# Designing a minibinder against a HigA antidote protein

How can a binder cover a surface where oily side chains sit right beside charged ones? Burying a nonpolar group is generally favorable, but taking water away from a charge is costly unless a polar partner replaces it. Our target, a bacterial addiction module antidote protein of the HigA family, poses this problem at a site that mixes methionines, prolines, isoleucine and aromatic rings with glutamates and an arginine.

Target sequence: MNMHNPPHPGEFITEIYLEPNGISGRELAEKLGVAPSTLSRVLKGTSRVSPEMALRLSVALGRSPESWLAMQDAYDLWVARQHVDLLQVRKLAFA

Starting minibinder, 91 residues: MRERLREKVQELAELIRRPGASREEIRRLFYEVADLAAELEAEDADSLQVMISSELREAVRGNRPLRAAVNSLIRNLGDPEKVKRKFDELV

Structure prediction before any mutation:
């Protein structure tokens, strides 16, 4: 089933983990072992969560790495559904 | 079941969007959501967090006390009493 309007992982991290605990993006970047600019792009939603970032997020914040990647995929799929035209796409017949 | 929770969460989102909805109406439905989410948490907490965020975050975006309460719900799915206390403190 298509999830309607799922959050980008960056928004989810900010709202669920950072703001409630008074944790800055810089502090999270330090815990993740990444440059602040690398994390900033993920938090702003301008970069996707990579498999490496998913592993780091899993250690630092919890959730499985697969869960982080799935959240990114759900967001990307929802965005794509808003503009991809599927009317010309045909089903293949299989035996 | 997850569909009952999703329907309840959607009802809460609609209630929050209604001009003039009372705090007590919202509290009652929020409490029901917290209890139902706790019943389902052990099956797949990660996917419940994302579903609840998907349904509620826009409805509460302009209401910081409710936004904080919903984020507490998402963070603490397995502890509905903590979630209810946070709602009462924040909202």
């Amino acid at each position: 089933m298509n999830m309607h309007n799922p959050p980008h992982p960056g928004e989810f991290i900010t709202e669920i983990y950072l703001e409630p605990n008074g944790i800055s993006g810089r502090e999270l970047a330090e815990k993740l072992g990444v440059a602040p600019s690398t994390l900033s792009r993920v938090l702003k939603g301008t970069s996707r969560v990579s498999p490496e970032m998913a592993l780091r997020l899993s250690v630092a914040l919890g959730r499985s790495p697969e869960s982080w990647l799935a959240m990114q995929d759900a967001y990307d799929l929802w965005v794509a559904r808003q503009h991809v035209d599927l009317l010309q796409v045909r089903k293949l017949a299989f035996a | 079941m997850r569909e009952r929770l999703r329907e309840k969460v959607q009802e809460l989102a609609e209630l929050i969007r209604r001009p003039g909805a009372s705090r007590e109406e919202i509290r009652r439905l929020f409490y029901e959501v917290a209890d139902l989410a706790a019943e389902l948490e052990a099956e797949d907490a990660d996917s419940l967090q994302v579903m609840i965020s998907s349904e509620l975050r826009e409805a509460v975006r302009g209401n910081r006390p409710l936004r904080a309460a919903v984020n507490s719900l998402i963070r603490n799915l397995g502890d509905p009493e903590k979630v209810k206390r946070k709602f009462d403190e924040l909202v």

Every structure and outcome described here is a computed prediction, and none has been measured in the laboratory.

The starting binder meets the target with helices 3 and 4. Helix 3 runs past the target's N-terminal loop, Glu11, Phe12 and the region around Arg63, while helix 4 faces target residues from Phe12 to Pro20. Each trial makes one or more swaps in the template, meaning the best design so far, and is judged against it.

## Trial 1: D46E

The swap D46E is predicted to strengthen binding. On helix 3, the binder's Asp46 forms a salt bridge with target Arg63 and a hydrogen bond to Ser67. Glu46 gives up those bonds but still rests against both residues. It now hydrogen bonds to the side chain and backbone of target Ser64, and through its own backbone to Arg63. Nearby, binder Val50 gains contact with target Pro7.

Glutamate carries the same charge one methylene farther out, and that reach probably suits this target loop. Glu46 enters the template.

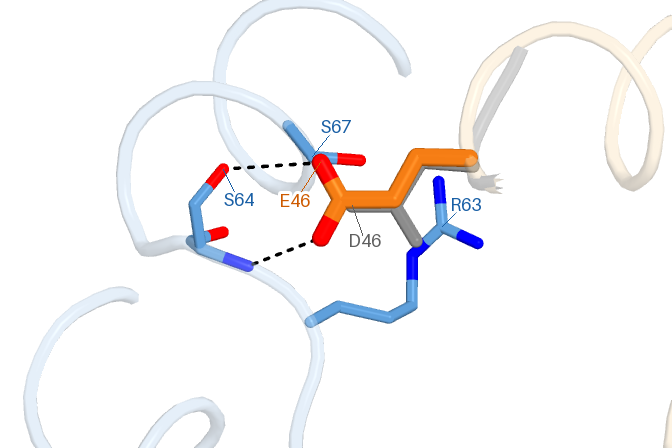
D46E beside target Arg63, Ser64 and Ser67, with the old side chain in gray, the new one in orange and the target's residues in blue. Throughout, dashed lines are the polar contacts of just the one model drawn; the text follows the consensus of the predictions, so the two can differ.

## Trial 2: E46D/M51F/S53H

With E46D/M51F/S53H, predicted affinity is essentially unchanged. Returning to aspartate restores the salt bridge with target Arg63 and the bond to Ser67, but sacrifices the bonds to Ser64. Binder Met51 only grazes target Met3, whereas Phe51 lies against target Met1. Binder Ser53 touches just Phe12 on the target, while the larger histidine also reaches Pro7 and Ile16 and hydrogen bonds to Glu15.

Gains and losses may cancel, though this trial cannot separate them. The template stays as it is.

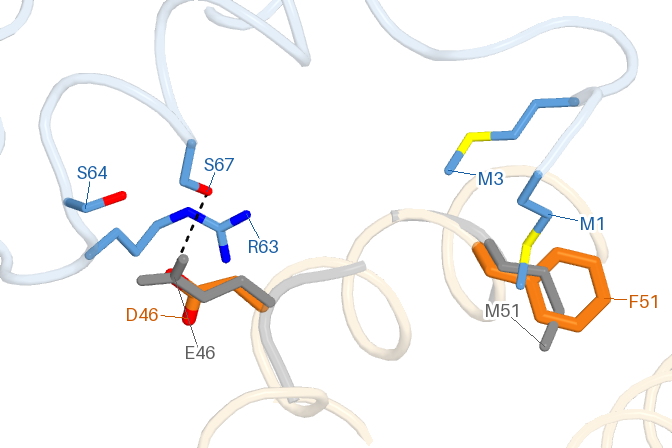
E46D and M51F with target Met1, Met3, Arg63, Ser64 and Ser67.

## Trial 3: Q49V/R61Q/R75K

The combination Q49V/R61Q/R75K ranks far worse. The variant has no reliable modelled position on the target, so we can only consider what it puts at risk. Binder Gln49 hydrogen bonds to target Arg63, which a valine side chain cannot do. Binder Arg61 forms salt bridges with target Glu11 and Glu15, and glutamine lacks the necessary charge. Binder Arg75 lies against target Ile16 and Pro20 and bonds to the Ile16 backbone, an arrangement lysine may not reproduce. Any of these could matter, and none of the swaps is kept.

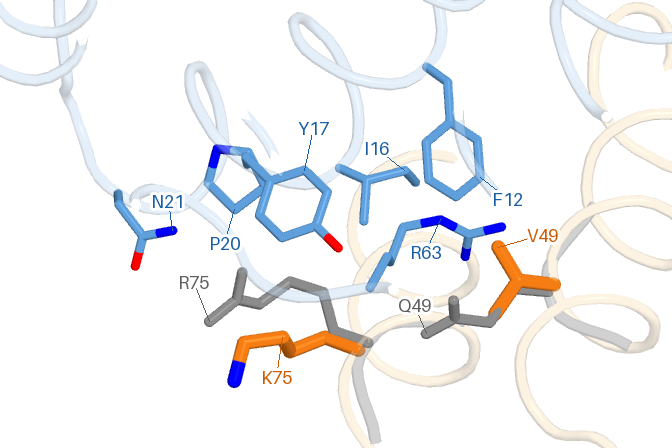
R75K and Q49V, with the variant laid onto the earlier design's pose, near target Phe12, Ile16, Tyr17, Pro20, Asn21 and Arg63.

## Trial 4: A45L/M51F/S53H

Predicted affinity increases with A45L/M51F/S53H. All three swaps lie in helix 3. Position 45 makes no lasting target contact as either alanine or leucine. Binder Phe51 settles against target Met3, which the methionine hardly reaches. Binder His53 keeps serine's contact with target Phe12, adds Pro7, Glu11 and Ile16, and hydrogen bonds to Glu15. Binder Val50 also gains contact with target Phe12.

Histidine offers both a flat ring and polar nitrogens, a plausible match for the border between nonpolar and acidic surface. Still, no swap here is tested alone, so the credit belongs to the group. All three join the template.

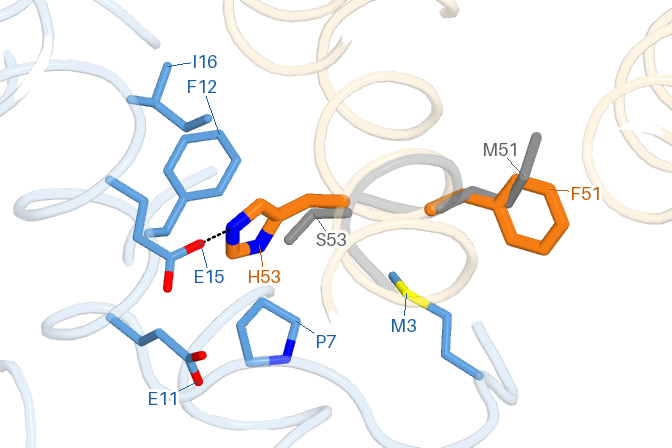
S53H and M51F among target Met3, Pro7, Glu11, Phe12, Glu15 and Ile16.

## Trial 5: E55L

The predicted effect of E55L is neutral. Binder Glu55, on helix 3, only brushes target His4, and leucine finds no steady partner. A nonpolar side chain presumably earns little where it has nothing to cover. The template retains Glu55.

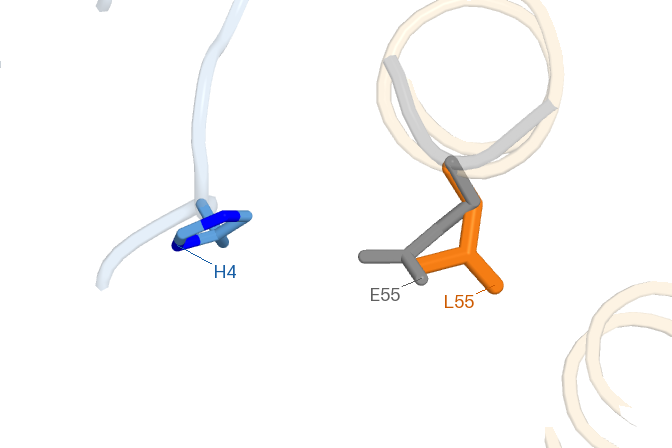
E55L near target His4.

## Trial 6: R61W

R61W is predicted to diminish binding. In the current template, Arg61 of helix 3 forms a salt bridge with target Glu11. Tryptophan loses it and, despite its size, makes no persistent target contact. A new hydrogen bond from binder Glu58 to target Asn5 apparently does not make up for the missing charge pair. Arg61 stays.

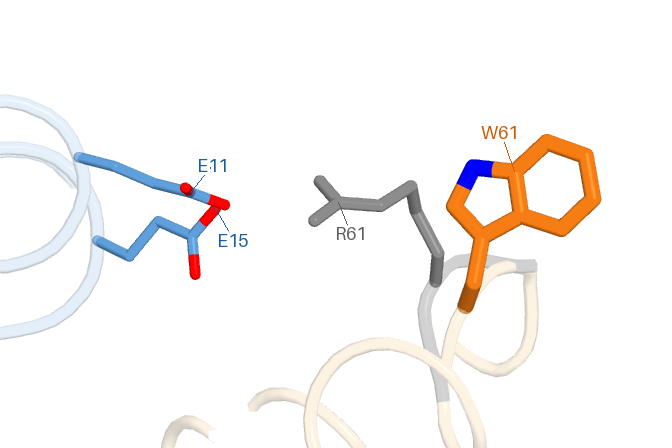
R61W with target Glu11 and Glu15.

## Trial 7: E46D

On its own, E46D ranks worse. Binder Asp46 keeps its packing and backbone hydrogen bond with target Arg63, but loses the bonds to Ser64 and the contact with Ser67. This mirrors trial 1 and points to length, since the charge is the same. It also suggests that aspartate offsets a benefit from the other swaps in trial 2. The template keeps Glu46.

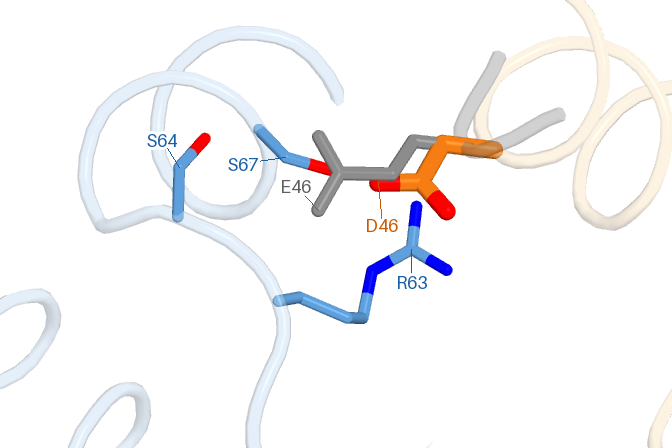
E46D alongside target Arg63, Ser64 and Ser67.

## Trial 8: R57L

Predicted affinity decreases sharply with R57L. Binder Arg57, on helix 3, does several jobs: it lies against target Pro7 and Glu11, forms a salt bridge with Glu11, and hydrogen bonds to the backbone of Asn5. Leucine merely touches target Glu15.

The losses spread, as binder Arg61 parts from target Glu11 and binder Arg67 loses its salt bridges with target Glu15 and Glu19. We can infer that Arg57 helps hold the binder in register along the acidic surface. The swap is discarded.

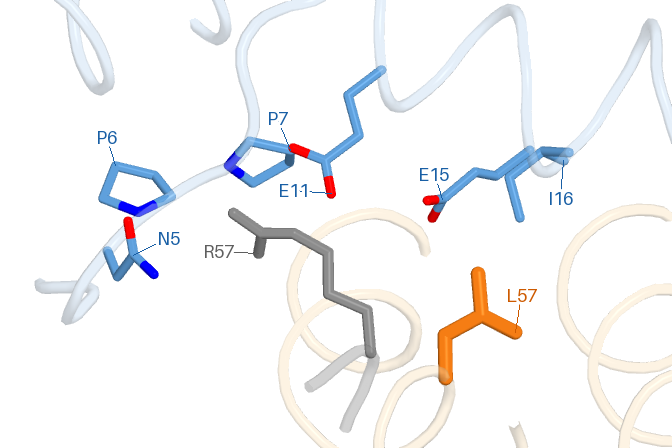
R57L with target Asn5, Pro6, Pro7, Glu11, Glu15 and Ile16.

## Trial 9: V50E

V50E has a strongly negative predicted effect. Binder Val50, on helix 3, nestles among target Met3, Pro7, Phe12 and Met71. Of these, glutamate keeps only Met71, and it instead forms a salt bridge with target Arg63 and a hydrogen bond to Ser67. Meanwhile, binder Glu46 loses a bond to target Ser64 and its contact with Ser67, and binder Ile74 comes away from target Phe12.

A new salt bridge can therefore accompany a poorer design. Here it probably costs too much nonpolar packing and disturbs the neighboring acid at position 46. Val50 remains.

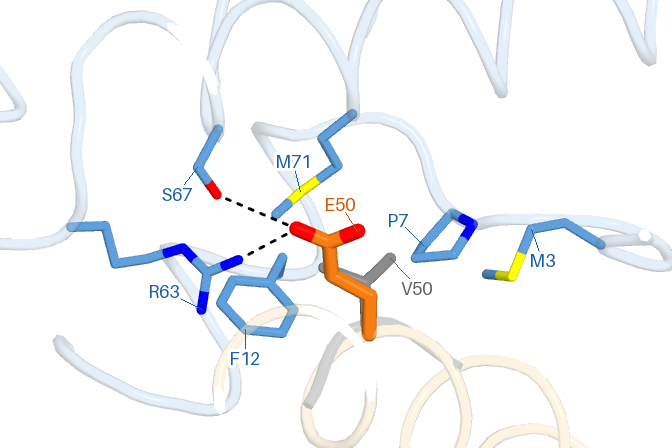
V50E amid target Met3, Pro7, Phe12, Arg63, Ser67 and Met71.

## Trial 10: E46N/Q49Y/N71H

Together, E46N/Q49Y/N71H are predicted to weaken binding greatly. No dependable bound arrangement emerges, so the new contacts are unknown. In the template, Glu46 and Gln49 both hydrogen bond to target Arg63, while binder Asn71, on helix 4, bonds to the backbone of target Glu15 and touches Ile16. Shortening and neutralizing the first while putting rings at the other two could spoil this geometry, but we cannot assign the blame. The template is unchanged.

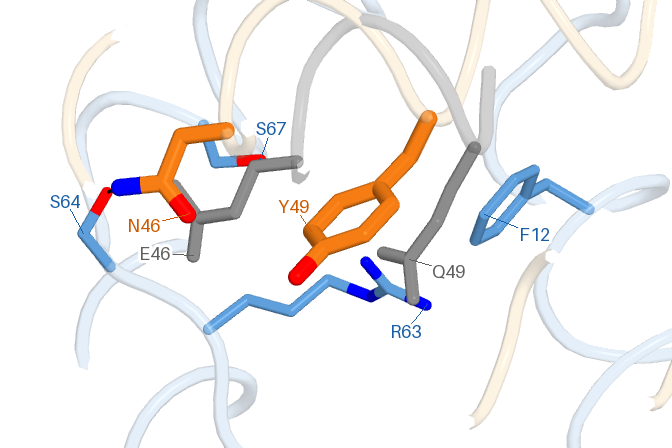
E46N and Q49Y with target Phe12, Arg63, Ser64 and Ser67.

## Trial 11: R67H

The variant carrying R67H ranks worse. From helix 4, binder Arg67 forms salt bridges with target Glu15 and Glu19, whereas histidine scarcely reaches Glu15. Being shorter and mostly uncharged at neutral pH, it seems poorly equipped to span these acids. We continue with Arg67.

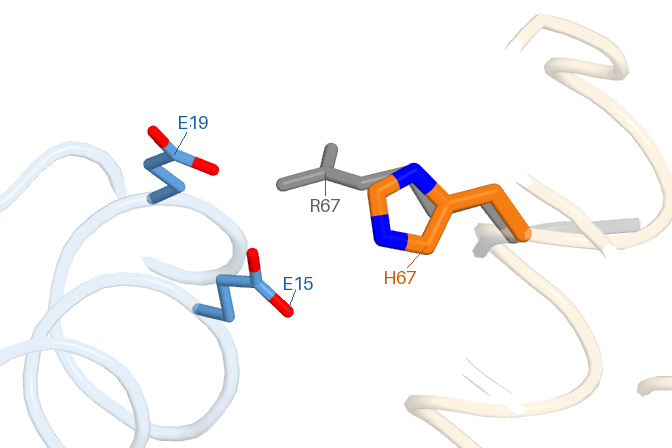
R67H opposite target Glu15 and Glu19.

## Trial 12: E46M/E55K/R57W

For E46M/E55K/R57W, predicted affinity decreases steeply, and the binder cannot be placed with confidence. Methionine lacks the carboxylate that binder Glu46 presents to target Ser64, and tryptophan cannot replace the salt bridge from binder Arg57 to target Glu11. Earlier single swaps make these positions likelier culprits than the peripheral position 55, although these particular replacements are not tested separately. None is carried forward.

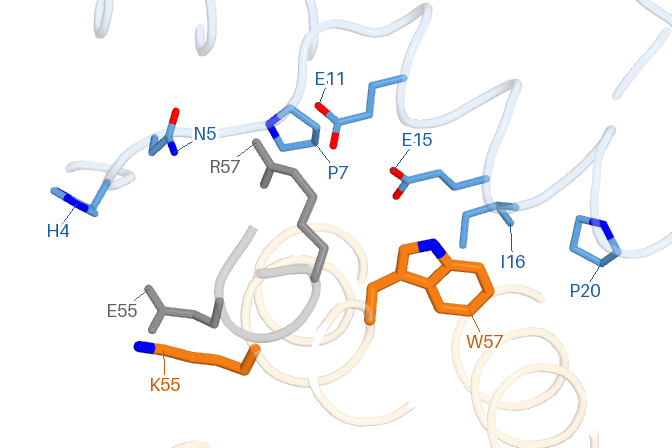
R57W and E55K with target His4, Asn5, Pro7, Glu11, Glu15, Ile16 and Pro20.

## Trial 13: E46D/Q49I/N71E

E46D/Q49I/N71E ranks far below the template. Again there is no trustworthy complex to inspect. Aspartate at binder position 46 is already unfavorable alone, and isoleucine cannot make the side-chain hydrogen bond from binder Gln49 to target Arg63. Replacing binder Asn71 with glutamate removes a hydrogen bond donor and may bring a negative charge close to target Glu15. These remain possible explanations, and all three swaps are dropped.

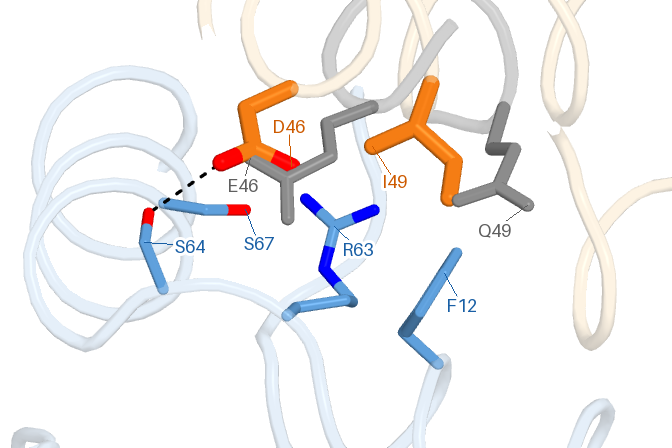
E46D and Q49I near target Phe12, Arg63, Ser64 and Ser67.

## Trial 14: E46W/S54N/E58A

The predicted effect of E46W/S54N/E58A is large and negative, with the binding geometry left uncertain. Bulky tryptophan may not fit where binder Glu46 bonds to the target loop, and asparagine may disturb the contact between binder Ser54 and target Met3. Removing binder Glu58 might ease repulsion from target Glu11, but any such benefit is hidden in the combination. The template stands.

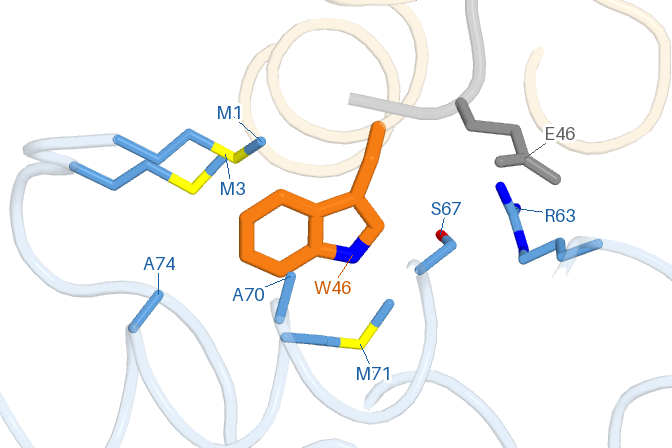
E46W with target Met1, Met3, Arg63, Ser67, Ala70, Met71 and Ala74.

## Trial 15: I74G

I74G is predicted to diminish binding severely. Binder Ile74, on helix 4, covers target Phe12 and Ile16, and glycine has no side chain to do so. Binder Gln49 picks up contact with target Phe12, but binder Arg67 loses its salt bridge with target Glu15. Lost nonpolar packing is the likely cause, perhaps compounded by glycine's tendency to destabilize helices. Ile74 is retained.

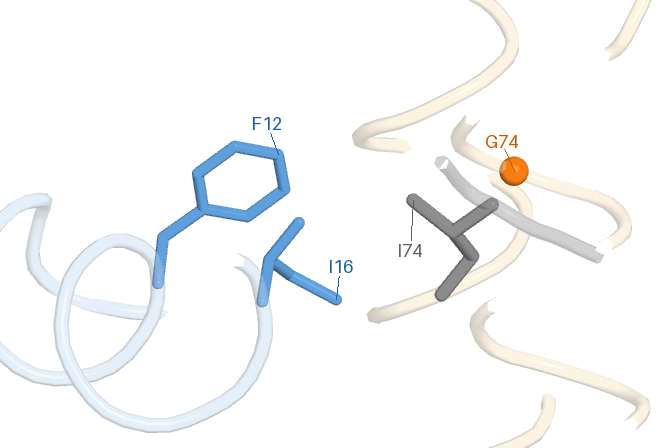
I74G beside target Phe12 and Ile16.

## Trial 16: R75F

R75F is predicted to boost binding. In the template, Arg75 of helix 4 leans on target Ile16 and Pro20 without forming a salt bridge. Phenylalanine keeps the contact with Ile16 and exchanges Pro20 for target Tyr17. An aromatic ring plausibly suits these neighbors better than a charge with no partner on the target. Phe75 enters the template.

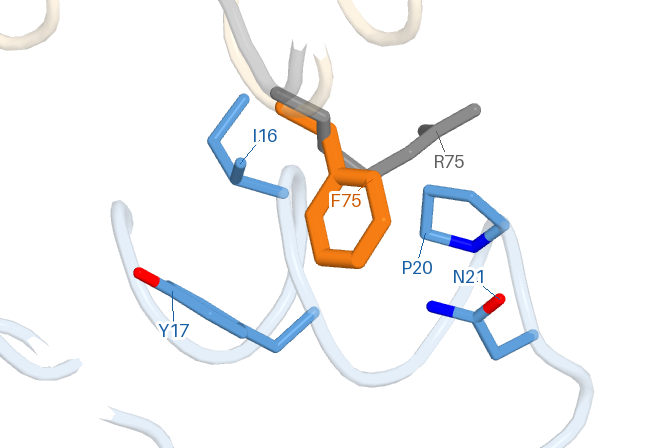
R75F with target Ile16, Tyr17, Pro20 and Asn21.

## Trial 17: L36I

L36I ranks about the same as the template. Binder position 36 lies in helix 2, and neither leucine nor its isomer makes steady contact with the target. Little change is reasonable for so conservative a swap away from the interface. Leu36 stays.

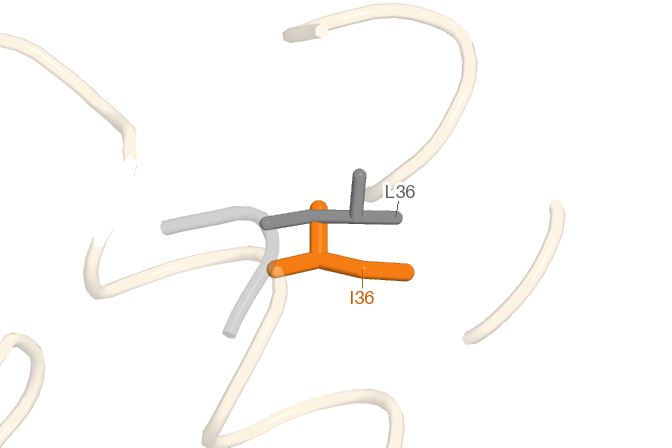
L36I, with no target residue close enough to be drawn.

## The final design

The best design is the template from trial 16. It carries A45L/D46E/M51F/S53H/R75F, ranks far better than the starting design, and has a confidently predicted interface.

Final sequence: MRERLREKVQELAELIRRPGASREEIRRLFYEVADLAAELEAEDLESLQVFIHSELREAVRGNRPLRAAVNSLIFNLGDPEKVKRKFDELV

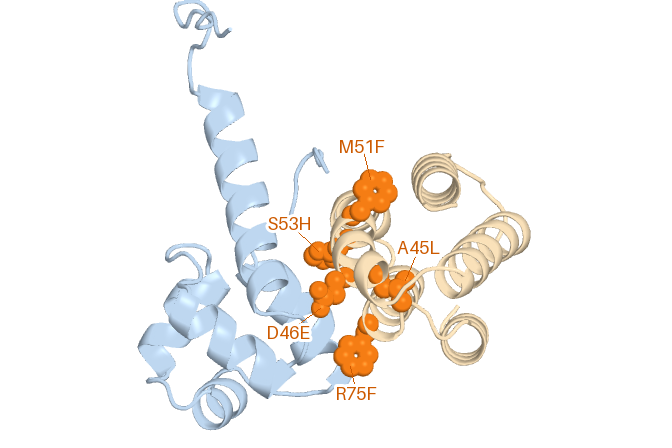
The whole final complex, with the target in pale blue, the binder in pale orange and the side chains that differ from the start as orange spheres.

## What this target wants from a binder

The predictions favor a nonpolar center. Binder Val50 fits among target Met3, Pro7, Phe12 and Met71, binder Ile74 covers target Phe12 and Ile16, and an aromatic ring at binder position 75 extends the packing to target Tyr17. Binder His53 appears well suited to the boundary with the acidic surface, though its benefit is seen only together with Leu45 and Phe51.

Around that center, they favor long, charged side chains: arginines at binder positions 57, 61 and 67 for target Glu11, Glu15 and Glu19, and glutamate at binder position 46 to reach target Ser64. The binder's Gln49 and Asn71 supply hydrogen bonds that seem worth preserving, although they are changed only in combinations.

The changes to avoid, according to these predictions, are putting an acid at binder position 50, removing the side chain at 74, shortening Glu46, and trading the salt-bridging arginines for uncharged residues.